User: What surface does this 80-residue minibinder cover on its target, the LigA subunit of the aromatic-ring opening dioxygenase LigAB from Alcaligenaceae?

Target: MRETDVTQFLIDITRGQLKQAYAEDSQQVIAASPLSEAMRAAVREQDIAALWLAGVSPMALLYFARLCGWSMERYYACIGEAELTKADQAGSVSEARREPLQKRR

Starting binder: GEPISPERLQELLMAFWNSPNFQRLMAEAAKKGVSLKELVKALWEMLDAIEKLEDQGITEEEISRIFQKAYERMEALVNQ

Predicted starting complex, target first:
Amino acid sequence: MRETDVTQFLIDITRGQLKQAYAEDSQQVIAASPLSEAMRAAVREQDIAALWLAGVSPMALLYFARLCGWSMERYYACIGEAELTKADQAGSVSEARREPLQKRR
Amino acid sequence: GEPISPERLQELLMAFWNSPNFQRLMAEAAKKGVSLKELVKALWEMLDAIEKLEDQGITEEEISRIFQKAYERMEALVNQ
Repeated sequence: MRETDVTQFLIDITRGQLKQAYAEDSQQVIAASPLSEAMRAAVREQDIAALWLAGVSPMALLYFARLCGWSMERYYACIGEAELTKADQAGSVSEARREPLQKRR
Repeated sequence: GEPISPERLQELLMAFWNSPNFQRLMAEAAKKGVSLKELVKALWEMLDAIEKLEDQGITEEEISRIFQKAYERMEALVNQ
């Protein structure tokens, strides 16, 4: 599985051809997807942090968080916590401060 | 102007997100330590503006103006 495949899937369910089908039966659309089971589980559980850490496009994640009914504040708090957890696990060797949407502090 | 199809809107959104200008601004924001909150707010509000117009049929002129405003807002953030 590649992050571009997850990115495209999230675009398809939020703004593309799968939008209506997902709204009617999200379980079935996820099950039929070409995603890995780990990524299917993350989508199923609305685990935005897991998707972010997997390298999914920040744009697709913005659409997905909005589809899930998240507030803007919830979204940026979630992403910020994911980046702090990543930095702690990497023992500060990680470049947590460099990437625009992932490490903007 | 004529409302664009949902498929065309998706194409324009993907072009915006993949554009060199957007990616340059994101890289500059990271380098300068622009607040994650302010950057997310700019993009979130761009999506709000698009959604408000989608129900009545958004035109290419309208989406172009929304993208331009988002670029200007991001540019202001990275340039102070």

Reply: It covers a mostly helical patch, where target M59, L62, Y63, M72, Y75, Y76 and I79 form a largely hydrophobic surface beside the positive charges of R15 and R66. All structures and binding outcomes here are computed, with none tested experimentally. Each mutant is built on and compared with the reference, the best binder so far.

User: Does A27→E with L36→E retain, exceed or fall short of the starting binding? Binder A27 has no stable contact, while L36 rests against target I79.

Reply: It is predicted to fall far short. No reliable binding pose emerges. A charge beside hydrophobic target I79 may be costly, though either change could be responsible.

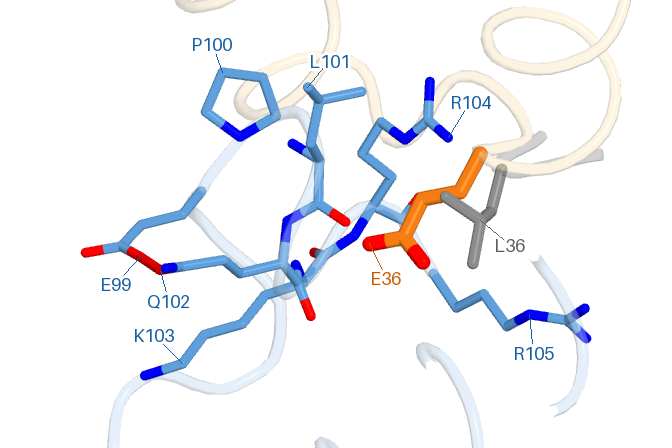
L36→E is overlaid on the earlier pose near target residues E99 to R105, with the old side chain gray, the new one orange and the target's residues blue. These views use one predicted model apiece and draw its polar contacts as dashes; the discussion ignores those that don't recur across predictions.

User: Is L39→V with K41→R a downgrade? Binder L39 makes no lasting contact, and K41 lies against target M72.

Reply: Yes, a predicted downgrade. R41 still meets target M72 and V39 stays out of contact, but the binder shifts. The contacts offer no clear explanation.

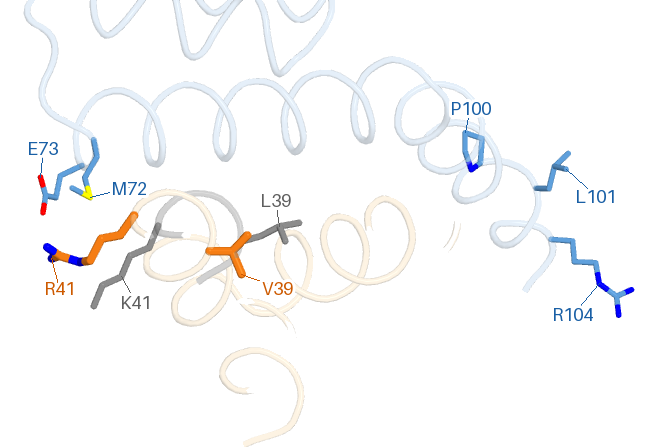
K41→R and L39→V are shown with target M72, E73, P100, L101 and R104.

User: Do L9→V and L13→M make a better or worse binder? L9 grazes target R15, and L13 packs against it.

Reply: A better one in the predictions, and this becomes the reference. V9 still grazes target R15, M13 meets target Y63, and binder W17 gains target P58. Flexible methionine may fit well against the aromatic ring, although its contribution is not isolated.

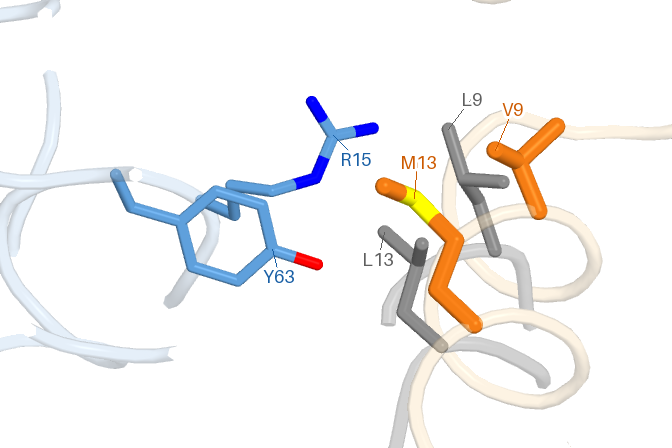
L13→M and L9→V are shown with target R15 and Y63.

User: How do V9→I and L36→A alter recognition? Binder V9 brushes target R15, and L36 contacts target I79.

Reply: Predicted recognition worsens greatly. The binder moves, with I9 still brushing target R15 and A36 only skimming target Y76. Alanine is probably too short to replace leucine's packing.

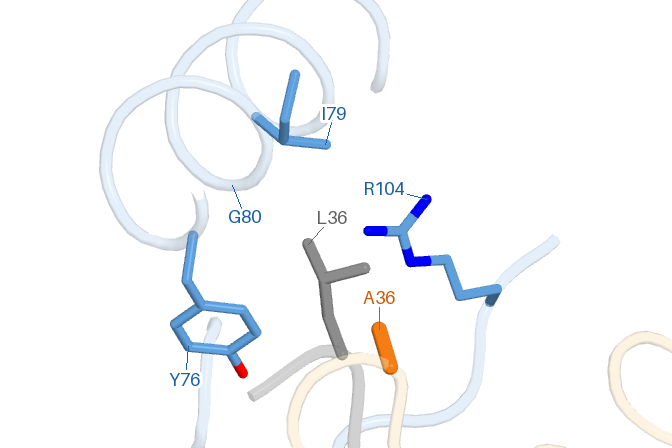
L36→A is shown with target Y76, I79, G80 and R104.

User: Do E51→D and E54→M tend to improve or spoil binding? These glutamates form salt bridges with target R66 and R15, respectively.

Reply: They are expected to spoil it badly, leaving no dependable pose. Aspartate shortens the reach of one charge and methionine removes the other, so both bridges may suffer.

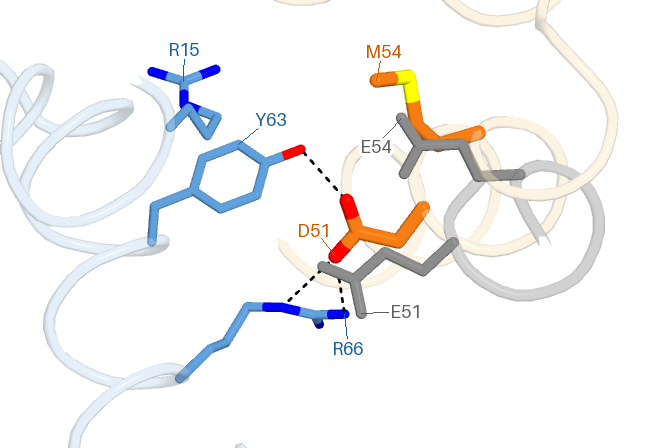
E51→D and E54→M are shown with target R15, Y63 and R66.

User: Binder L43 touches target L62, while W44 contacts target L62, R66, W70, S71, M72 and Y75. Briefly: L43→N with W44→M, and binding?

Reply: Severely impaired, by prediction, with no convincing placement on the target. Losing the broad tryptophan ring while making its neighbor polar plausibly undermines the hydrophobic center.

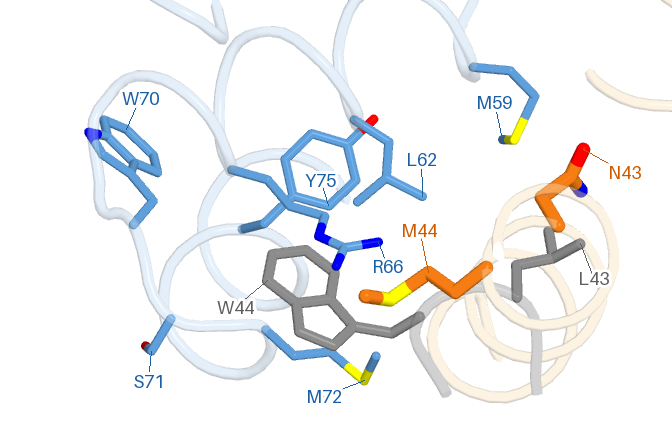
W44→M and L43→N are shown with target residues including L62, R66, W70, M72 and Y75.

User: Does M14→Q with F67→L match, exceed or fall short of the reference? Binder M14 sits against target I11 and M59, and F67 has no regular contact.

Reply: Its computed binding exceeds the reference's, so both changes carry forward. Q14 keeps only target M59, L67 stays off the interface, and binder Q10 gains packing against target Y63. The benefit may be indirect, and neither change can claim it alone.

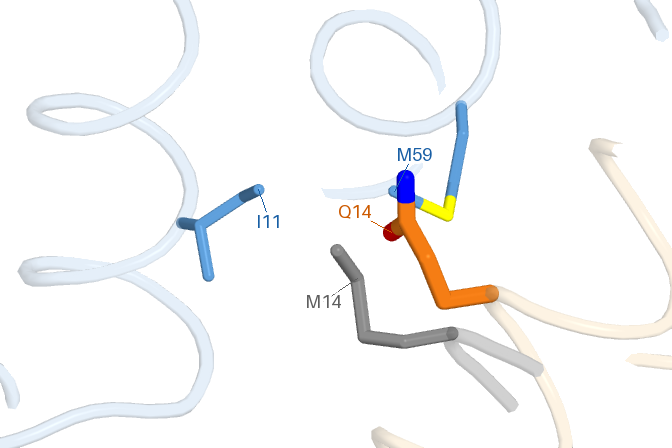
M14→Q is shown with target I11 and M59.

User: Should N18→Q with E54→K count as a downgrade? Binder N18 has no steady partner, while E54 pairs with target R15.

Reply: Yes, a large predicted downgrade. Neither new residue holds a contact. In the shifted pose, binder L36 gains target W52, but binder Q10 loses its hydrogen bonds to target R15 and Y63 and its packing against that tyrosine. Lysine may be repelled by the arginine that glutamate attracts.

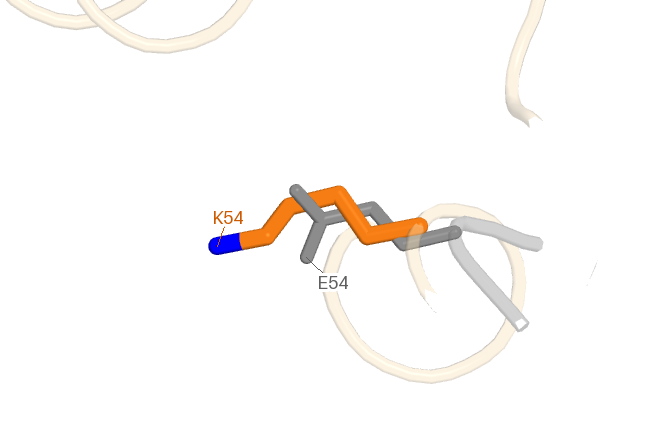
E54→K is shown with the old binder overlaid on the new pose.

User: Is the binder better or worse with E51→L and E54→D, which replace the partners of target R66 and R15?

Reply: Much worse, as modeled, and its position becomes uncertain. Leucine cannot form a salt bridge, and aspartate may be too short to preserve the other.

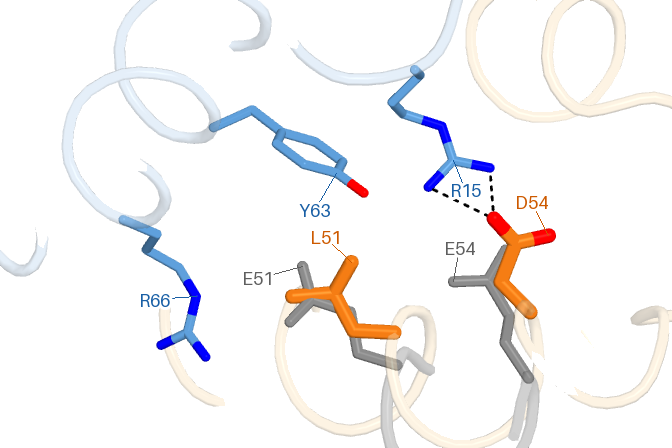
E51→L and E54→D are shown with target R15, Y63 and R66.

User: What do M26→E and A27→H do to recognition? Binder M26 lightly touches target L101 and R105, and A27 has no stable contact.

Reply: Recognition is predicted to worsen sharply. The pose changes, E26 grazes target M1 and P58, H27 finds no partner, and binder Q10 stops packing against target Y63. These sparse contacts leave the cause unclear.

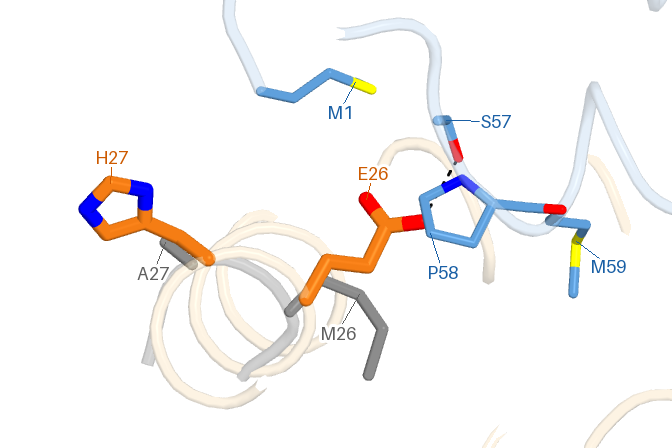
M26→E and A27→H are shown with target M1, S57, P58 and M59, with the old binder overlaid on the new pose.

User: Would M13→F with D48→L improve or spoil binding? In this reference, M13 just brushes target M59 and Y63, and D48 forms a salt bridge with target R66.

Reply: The pair is predicted to spoil it considerably. F13 lies against target P58 and M59, and L48 touches target R66 without pairing charges. As the binder shifts, its Q10 loses the hydrogen bond to target Y63, W17 loses target M59, and W44 loses target W70. Either the bulky ring or the missing charge could be responsible.

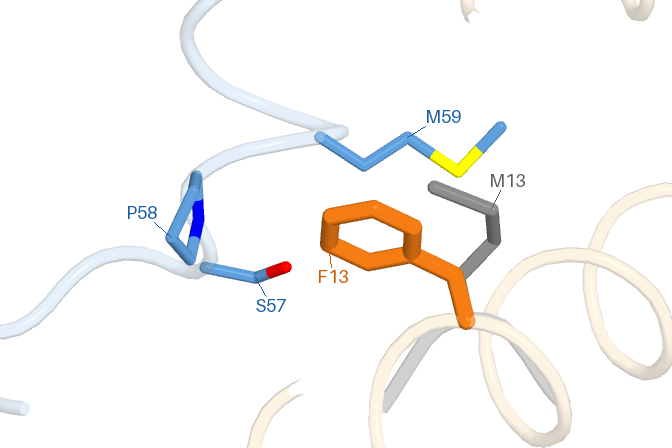
M13→F is shown with target S57, P58 and M59, with the old binder overlaid on the new pose.

User: Binder Q14 contacts target M59, and D48 pairs with target R66. In short: Q14→E with D48→W, and binding?

Reply: Predicted binding is greatly impaired, and no trustworthy pose appears. Losing the bridge probably hurts, as might placing a charge beside target M59.

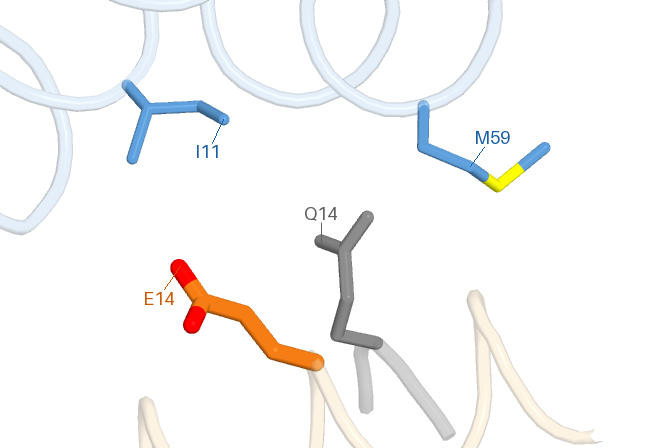
Q14→E is shown with target I11 and M59.

User: Does F22→S with E54→D retain, exceed or fall short of the reference's binding? Binder F22 has no persistent target contact, and E54 bridges to target R15.

Reply: It falls far short in the predictions. Neither new residue engages the target, the pose moves, and binder Q10 loses its hold on target Y63. Aspartate may lack the necessary reach, though losing phenylalanine could also disturb the binder's fold.

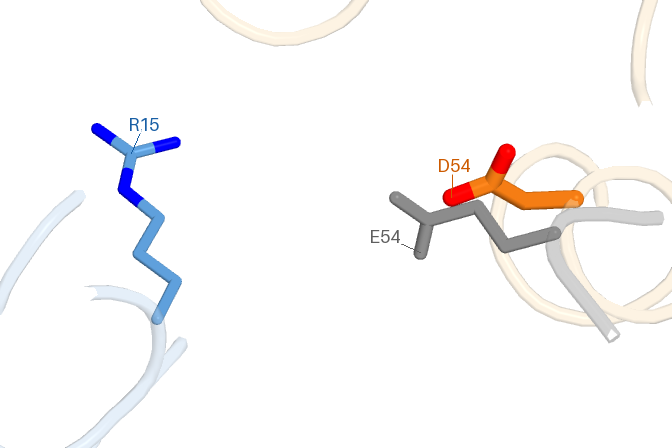
E54→D is shown with target R15.

User: Is G1→Q with A42→V a downgrade? Neither original residue consistently touches the target.

Reply: No, a predicted upgrade, and the new reference. Both positions remain out of contact, while binder M13 gains packing against target R15. A subtle adjustment within the binder is possible, but direct contacts do not explain the gain.

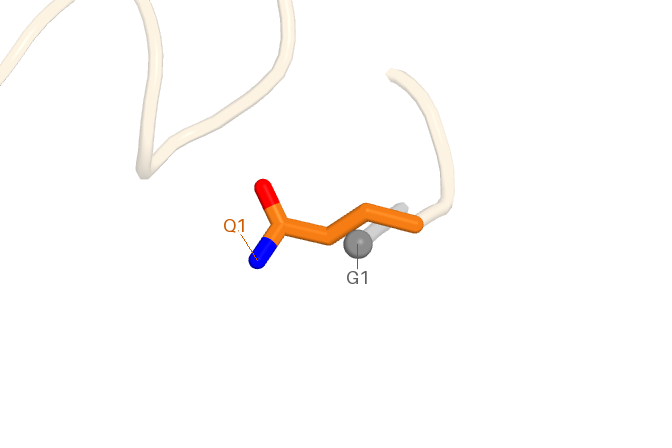
G1→Q is shown with no target residue close enough to draw.

User: Do W44→Y and E51→M make the binder better or worse? Binder W44 nestles among target L62, R66, W70, S71, M72 and Y75, while E51 forms a salt bridge with target R66.

Reply: Far worse in the predictions, without a settled pose. Tyrosine may not fill the space that tryptophan occupies, and methionine cannot keep the bridge, but their effects are not separated.

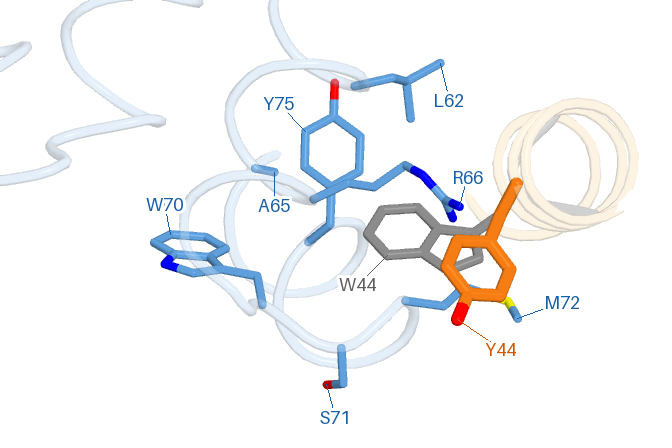
W44→Y is overlaid on the earlier pose with target L62, A65, R66, W70, S71, M72 and Y75.

User: How do I4→L and Q10→E affect recognition? Binder I4 has no stable contact, while Q10 packs against target I11 and R15 and hydrogen-bonds to target R15 and Y63.

Reply: Predicted recognition is essentially unchanged, and the reference stands. L4 remains out of contact. E10 forms a salt bridge with target R15, packs against target I11 and Y63, and keeps the hydrogen bond to that tyrosine. The cost of partly burying a charge may offset the bridge.

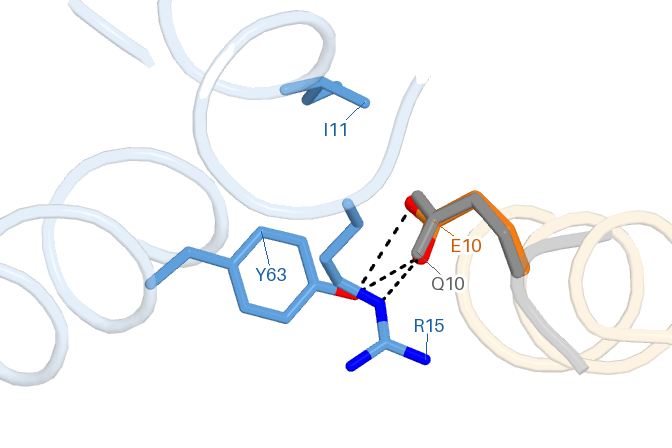
Q10→E is shown with target I11, R15 and Y63.

User: Which design is best overall?

Reply: The one carrying G1→Q, L9→V, L13→M, M14→Q, A42→V and F67→L. It is predicted to bind far better than the start, with a confidently modeled interface.

Final binder: QEPISPERVQELMQAFWNSPNFQRLMAEAAKKGVSLKELVKVLWEMLDAIEKLEDQGITEEEISRILQKAYERMEALVNQ

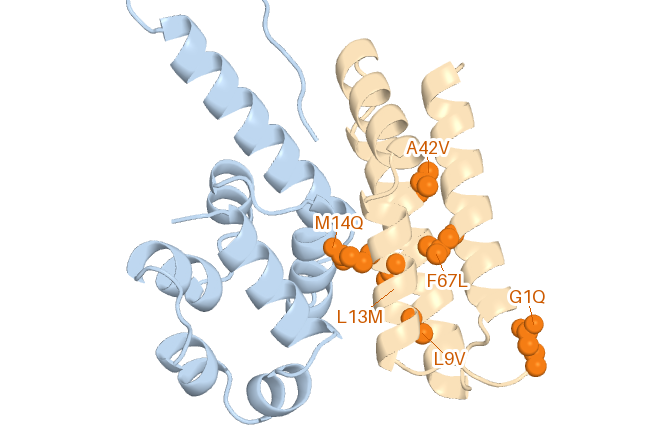
The final complex is shown with the target pale blue, the binder pale orange and the side chains that differ from the start as orange spheres.

User: What does this target want from a binder?

Reply: The predictions favor a hydrophobic face on the binder's third helix, with a broad tryptophan at 44 flanked by L36, V40, L43 and L47. On that same helix, they favor acidic D48 and E51 opposite target R66, and glutamate's full reach at 54 for target R15. On the first helix, they favor glutamine or glutamate at 10 for target R15 and Y63, flexible methionine at 13, neutral glutamine at 14, and W17 against target P58 and M59.

They disfavor shrinking or charging binder L36, replacing W44 with something smaller, removing or shortening the acidic partners of the arginines, and placing a bulky ring at 13. Because every mutant pairs two changes, each single-position preference remains an inference.